# Fitting a minibinder to a sea urchin lipocalin-family protein

The chemical problem here is to cover exposed hydrophobic side chains while accommodating the charges around them. The target, a lipocalin/cytosolic fatty-acid binding domain-containing protein from Euechinoidea, presents leucine, valine and methionine along a helical stretch and a proline–leucine pair on a loop, with basic residues nearby.

Target sequence: MVSVDLSGSWKLVSSENLDKFLKACGVGLVHRTMACKVNPTVDIKQDGGGTFEIATRTPLNKQEMRFKVDEVFKGNIPWEKSDREMKASWEDEKLVIRMMDDVDGSEPVFARYIDGEQLVLAQSKKGVESKRYFQRITQTKERNQ

The starting binder has three helices and 77 residues: MEERFERIEEMLQELYQKLKEKYDKEKAEKLFLKEMDKLIKFIKESGGDEDDEEFWEKVFKFLRKLLEKVAEILKKQ

Modelled complex:
């Protein structure tokens, strides 16, 4: 049964193990430093038909994914140049995105879920896991006035 | 879109490589992270975003000056 609502505007407040996870993904020092020091805002729109729009924004970059649960889509892994074919599904109240070309369980897995008042992005690859914690924005002003 | 972000990464990689030519790995990384902090502070204080051409002009100008200052320091040593 799927009943979780991830929608909202979310601001990153902390990360766990992100540098180690990115190293495990082969990400170089420059990109890891940017990822660890720049805090994104994430806007999630979710409708009752399982359609998602997830927009991640920093001052330097804006990325959007649009997909329907259980349907293959082309998405982007932030540290990769090429799009990948992905599929999202509900697993234990978590929205899990997996790579379609993952035949041996070695590709990254991304899970989004609610834990208390926070949105959690859990990222894993070959047993190395990172979690990023987001808090709901109560105001729409997060940049300048 | 992604070209500007990719270009910044390339310029930062160039900065890191220049530091590694002069210093050992640990010192080069420490100095690189110090310069990254300056850039990130500038970006946060600018108040602009990826859709603002004036923002990008300021960011590239700042980064170019940063690279020039580091190059001058490395040349004098």
């Amino acid at each position: 049964m799927v009943s979780v609502d991830l929608s909202g505007s979310w601001k990153l407040v902390s990360s766990e193990n992100l540098d180690k996870f990115l190293k495990a993904c082969g990400v170089g020092l420059v990109h890891r430093t940017m990822a660890c020091k720049v805090n994104p805002t994430v806007d999630i729109k979710q409708d009752g038909g399982g359609t998602f729009e997830i927009a991640t924004r920093t001052p330097l970059n804006k990325q959007e994914m649009r997909f329907k649960v259980d349907e293959v889509f082309k998405g982007n892994i932030p540290w990769e140049k090429s799009d990948r074919e992905m599929k999202a599904s509900w697993e234990d109240e978590k929205l899990v995105i997996r790579m379609m070309d993952d035949v041996d369980g070695s590709e990254p897995v991304f899970a989004r879920y609610i834990d208390g008042e926070q949105l959690v992005l859990a990222q894993s690859k070959k047993g190395v896991e990172s979690k990023r914690y987001f808090q709901r924005i109560t105001q729409t002003k997060e940049r300048n006035q | 879109m992604e070209e500007r972000f990719e270009r910044i990464e390339e310029m930062l990689q160039e900065l890191y490589q220049k530091l590694k030519e002069k210093y050992d790995k640990e010192k080069a990384e420490k100095l690189f992270l110090k310069e990254m902090d300056k850039l990130i502070k500038f970006i946060k204080e600018s108040g602009g975003d990826e859709d603002d051409e004036e923002f990008w002009e300021k960011v590239f100008k700042f980064l170019r000056k940063l690279l020039e200052k580091v190059a001058e320091i490395l040349k004098k040593q």

All structures and binding outcomes here are computed rather than measured. Every swap is in the binder, and each mutant is compared with the parent sequence, the best design so far. Swaps carry forward only where stated.

## E2I and F32H

After these swaps, the binder likely binds far more loosely. F32, on helix 2, lies against target L29 and V30, while E2 only grazes target K81. The mutant has no reliable pose. Putting polar histidine against two aliphatic side chains is a plausible cause, though E2I may contribute.

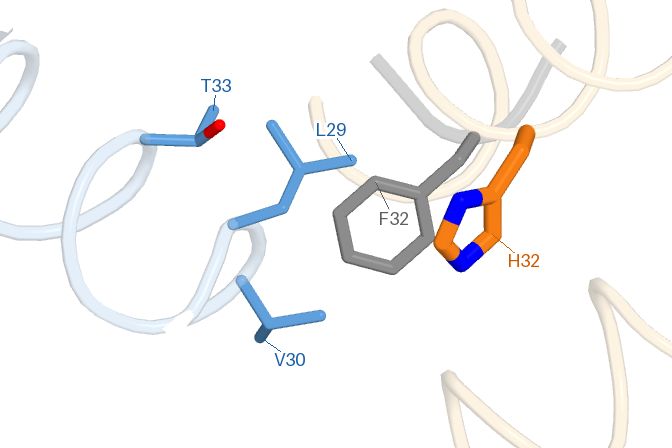
F32H beside target L29, V30 and T33, with the old side chain gray, the new one orange and target residues blue. These views use one predicted model apiece and draw its polar contacts as dashes; a bond that most other predictions lack is treated as absent in the text.

## M1L and E29R

The model says this pair likely diminishes binding. Residue 1 remains peripheral. On helix 2, R29 keeps the glutamate's contact with target L29 but brings positive charge near target R32, suggesting repulsion. Binder Q13 also loses target V30.

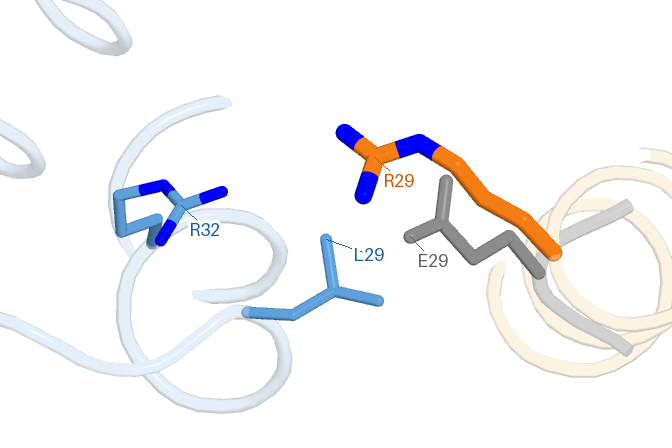
E29R with target L29 and R32.

## E29D and F32Y

Predicted affinity falls far below that of the parent sequence. The shorter D29 hardly reaches target L29, while Y32 keeps target L29 and V30 and adds T33. Lost coverage of the leucine or a poorly accommodated hydroxyl could be responsible.

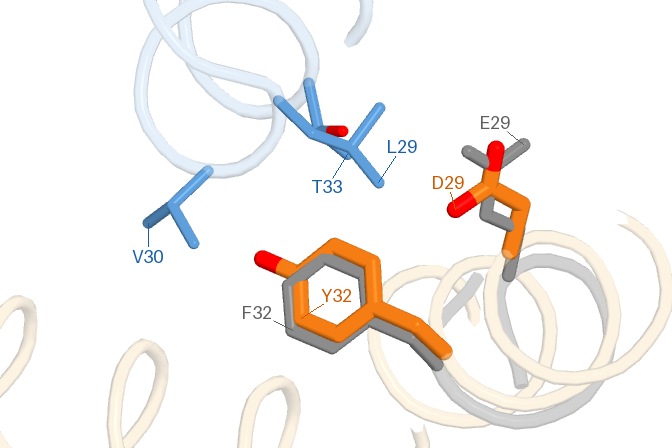
F32Y and E29D with target L29, V30 and T33.

## E50W

With E50W, predicted binding moves downward. E50, in the loop between helices 2 and 3, makes a backbone-to-backbone hydrogen bond with target P59 and contacts L60, N61 and K62. Tryptophan keeps only the last two, so its bulk probably displaces the binder's loop.

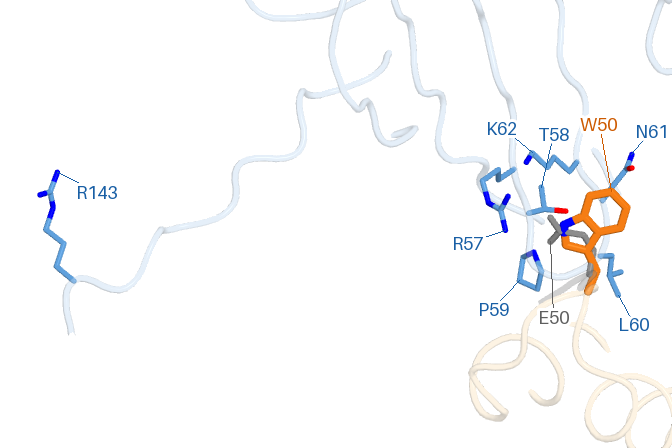
E50W among target R57, T58, P59, L60, N61, K62 and R143.

## F55Y

F55Y is probably a wash for binding. On helix 3, phenylalanine rests against target P59 and L60. Tyrosine instead hydrogen-bonds to the P59 backbone, while binder E50 loses its own bond there. The exchange seems to bring no net benefit.

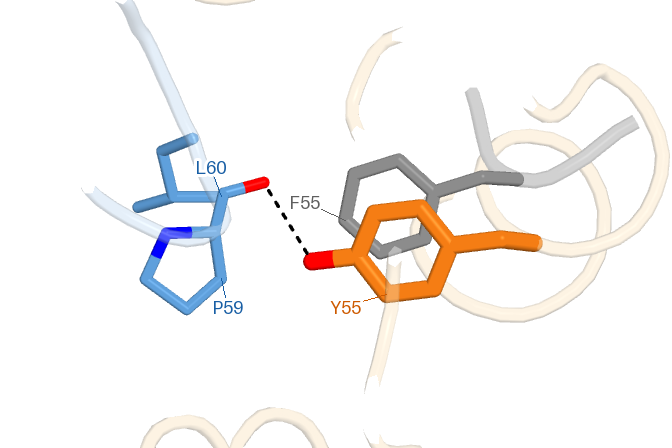
F55Y with target P59 and L60.

## K58M and L74V

Predicted affinity stays about level with these swaps. Both lie on helix 3, and neither position holds a lasting target contact before or after, which fits the result.

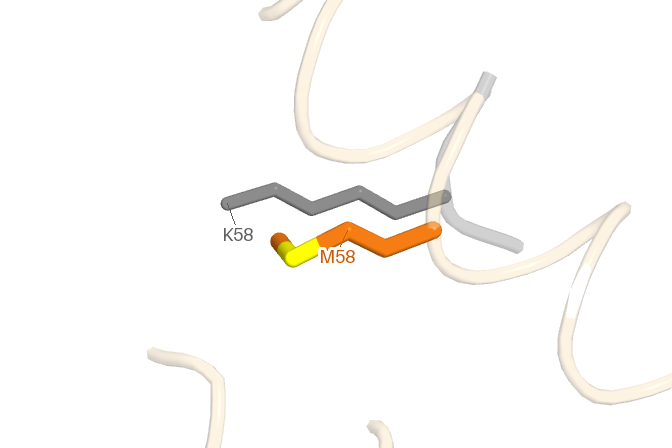
K58M, with no target residue close enough to draw.

## Y16F and E29S

After these swaps, binding is likely much weaker. Y16 on helix 1 and E29 both lean on target L29. Phenylalanine preserves that contact, but serine nearly loses it. As with aspartate, a short residue 29 may leave the leucine exposed, although the missing tyrosine hydroxyl could also matter.

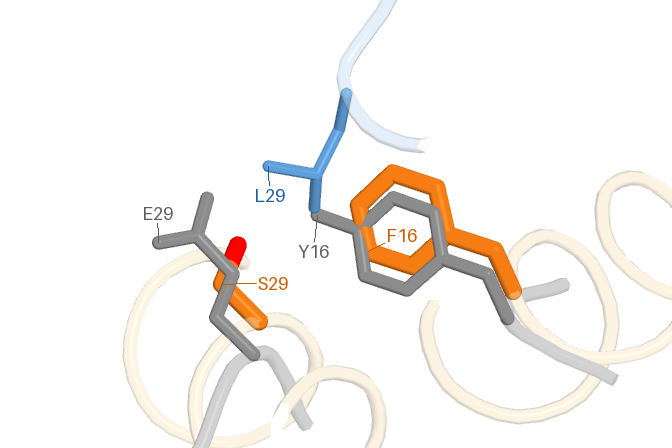
Y16F and E29S around target L29.

## E2R and E6N

According to the model, this pair likely has little effect on binding. N6, on helix 1, gives up the glutamate's salt bridge to target K81, and R2 merely brushes the surface around target N61 and P78. The bridge appears dispensable, at least alongside R2.

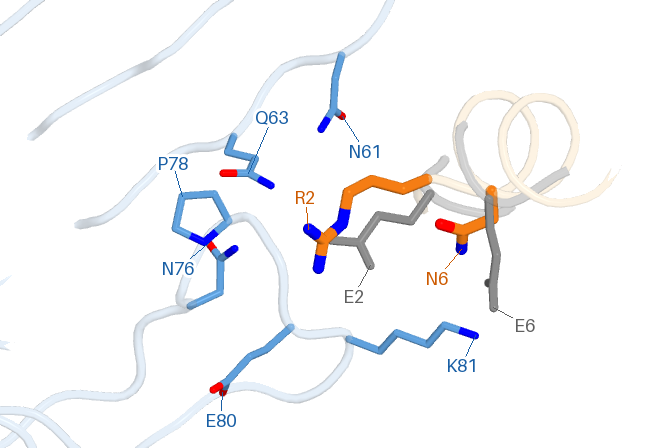
E2R and E6N near target N61, Q63, N76, P78, E80 and K81.

## D37Y and G48A

Expected affinity drops sharply, and the model cannot place the mutant confidently. D37 on helix 2 forms a salt bridge with target K37, which tyrosine cannot replace. G48 only skims target P59, but alanine could restrict the binder's loop, so either swap may be responsible.

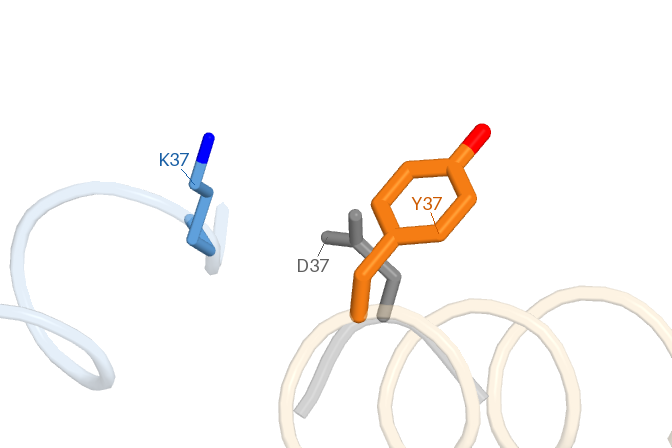
D37Y beside target K37.

## E9Y and Q13E

Here predicted binding moves upward. On helix 1, E9 contacts and hydrogen-bonds to target H31. Tyrosine gives up the bond but spreads across target V30, H31 and M34, while E13 keeps the glutamine's contact with V30. Broader hydrophobic coverage is the natural inference, though neither swap is isolated. Both enter the parent sequence.

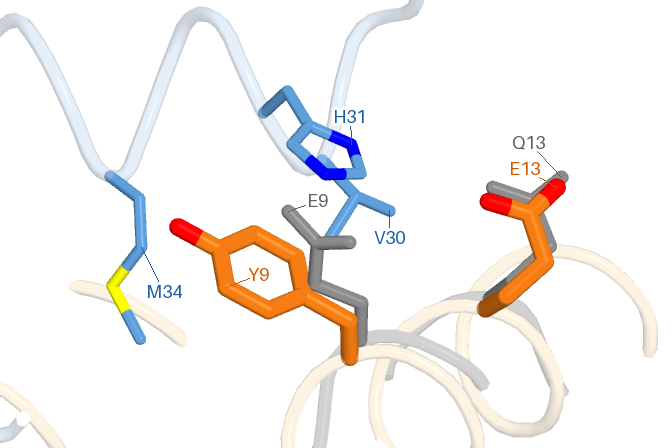
E9Y and Q13E with target V30, H31 and M34.

## Y16M and F55Y

Together these probably impair binding. M16 still touches target L29, and Y55 again bonds to the target P59 backbone as binder E50 loses its bond. F55Y alone was about neutral in the earlier parent sequence, so suspicion falls on Y16M, although the contacts show no clear reason.

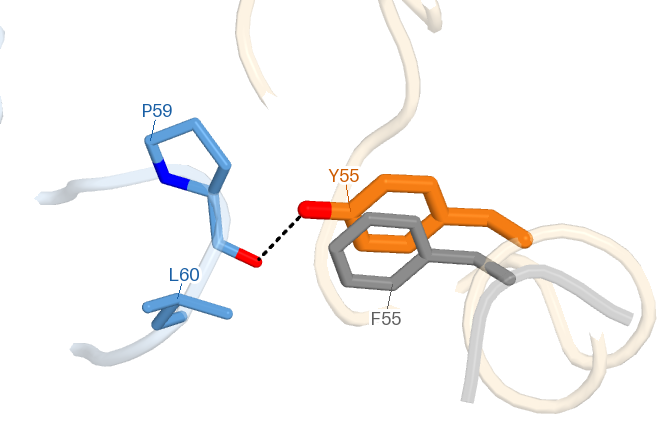
F55Y against target P59 and L60.

## G47V

Predicted affinity is essentially flat. Neither glycine nor valine at this loop position steadily contacts the target. Binder E50 picks up target L60, without apparent benefit.

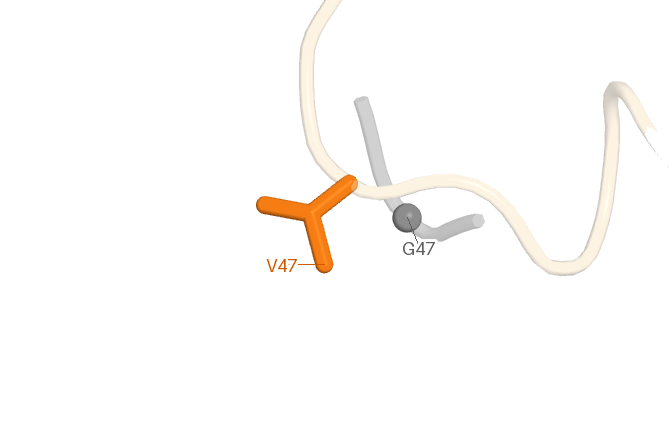
G47V, with no target residue within drawing range.

## E13P and E29P

After these swaps, the binder likely binds far more loosely, and no dependable pose emerges. The two glutamates contact target V30 and L29, respectively, from within helices. Proline lacks a backbone amide hydrogen and may distort the helices that present this face.

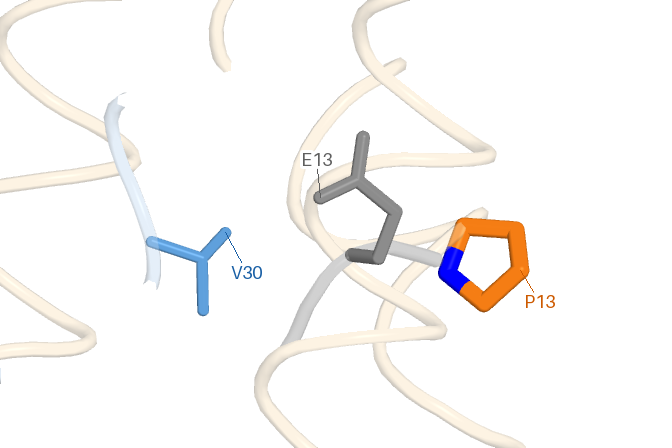
E13P near target V30, with the mutant laid onto the earlier design's pose.

## F5L

The model says F5L likely enhances binding. On helix 1, leucine contacts target L60 and N61, just as phenylalanine does. Elsewhere, binder D49 gains contact with target P59, and E50 with L60. The smaller side chain may let the binder's loop settle more snugly, though G47V produced that E50 contact without a predicted gain. F5L joins the parent sequence.

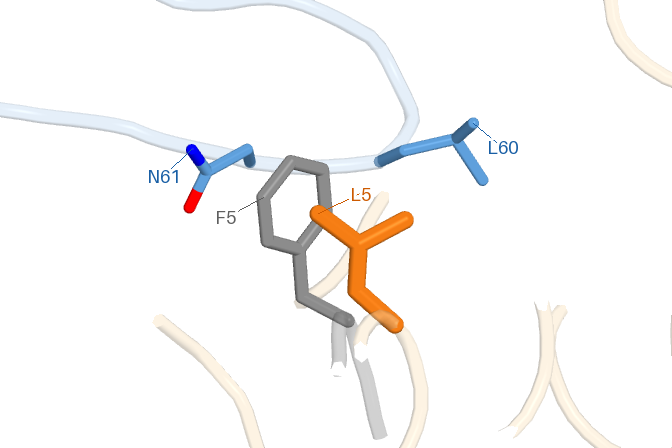
F5L with target L60 and N61.

## G47V and D49K

Predicted affinity falls below that of the parent sequence. Position 47 stays clear of the target. Loop residue D49 forms a salt bridge with target R57 and lies against P59, whereas lysine loses the bridge and scarcely reaches the proline. Since G47V was about neutral earlier, charge reversal is the likelier cause.

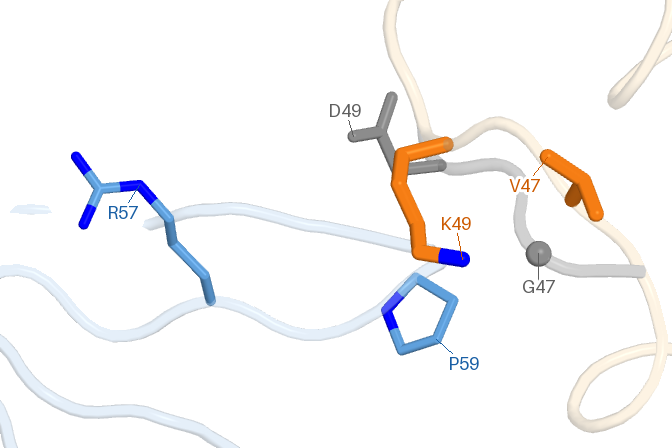
D49K and G47V with target R57 and P59.

## E13Y and G48Y

Predicted binding moves steeply downward. Despite its size, Y13 largely loses the glutamate's contact with target V30. Y48 still only brushes target P59, and binder D49 loses its contact there. Poor fit on helix 1 or a reshaped loop could each explain this.

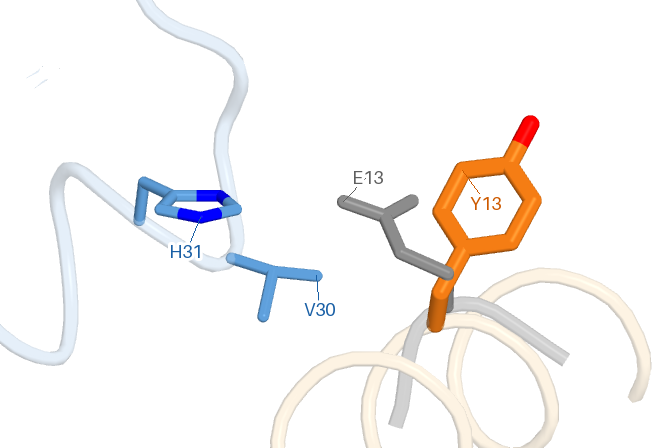
E13Y near target V30 and H31.

## G47V

On the current parent sequence, G47V is probably a wash. Valine again makes no persistent target contact. Binder D51 gains a salt bridge with target K62, but the ranking hardly moves.

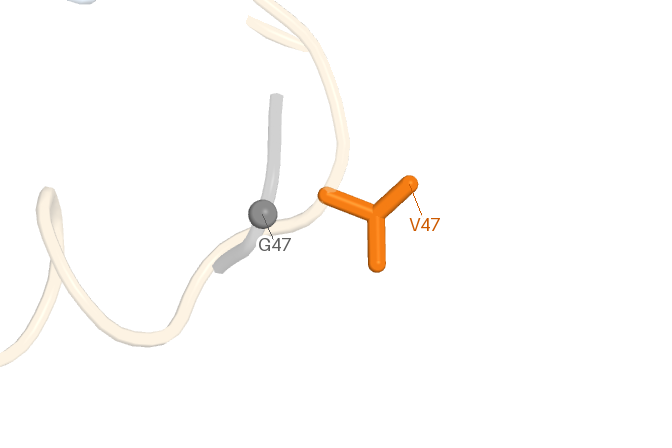
G47V, with no target residue near enough to show.

## The final design

The best design carries F5L, E9Y and Q13E. It ranks far above the start in predicted binding, with a confidently modelled interface.

Final sequence: MEERLERIYEMLEELYQKLKEKYDKEKAEKLFLKEMDKLIKFIKESGGDEDDEEFWEKVFKFLRKLLEKVAEILKKQ

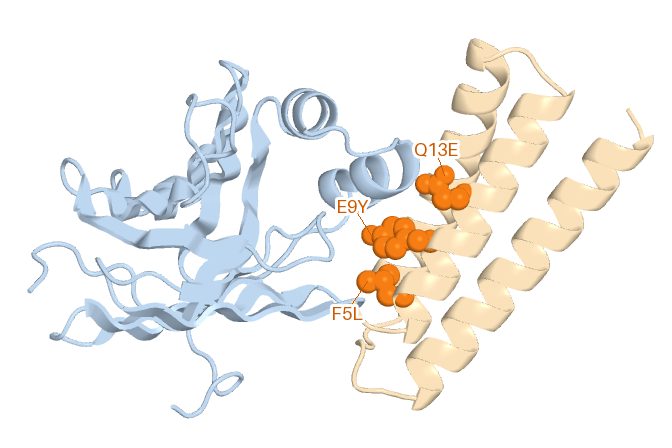
The final complex, with the target pale blue, the binder pale orange and the side chains changed from the start as orange spheres.

## What this target wants

The predictions favor broad coverage of two hydrophobic patches. Over the target's helical patch, from L29 to M34, the binder places Y9, L12, Y16, F32, L33 and M36, flanked by E13 and E29. The favored combination has an aromatic ring at 9, tyrosine at 16, phenylalanine at 32 and glutamates long enough to reach at 13 and 29, although these preferences come from paired swaps.

Around target P59 and L60, the binder supplies L5, I43, F55 and W56. Leucine is favored over phenylalanine at 5, while 55 tolerates tyrosine. Binder L12, L33, M36, I43 and W56 were never varied, nor was I40, which contacts target K37 and V38, so their roles rest on modelled contacts alone.

At the rim, the predictions favor acids facing the target's bases: binder D37 against target K37, and binder D49, E50 and D51 against target R57. They argue against positive charge at binder positions 29 and 49, short side chains at 29, tryptophan at 50 and prolines within the contacting helices. Glycine is the safer choice at 48, since both mutants replacing it fared far worse, though each carried another swap.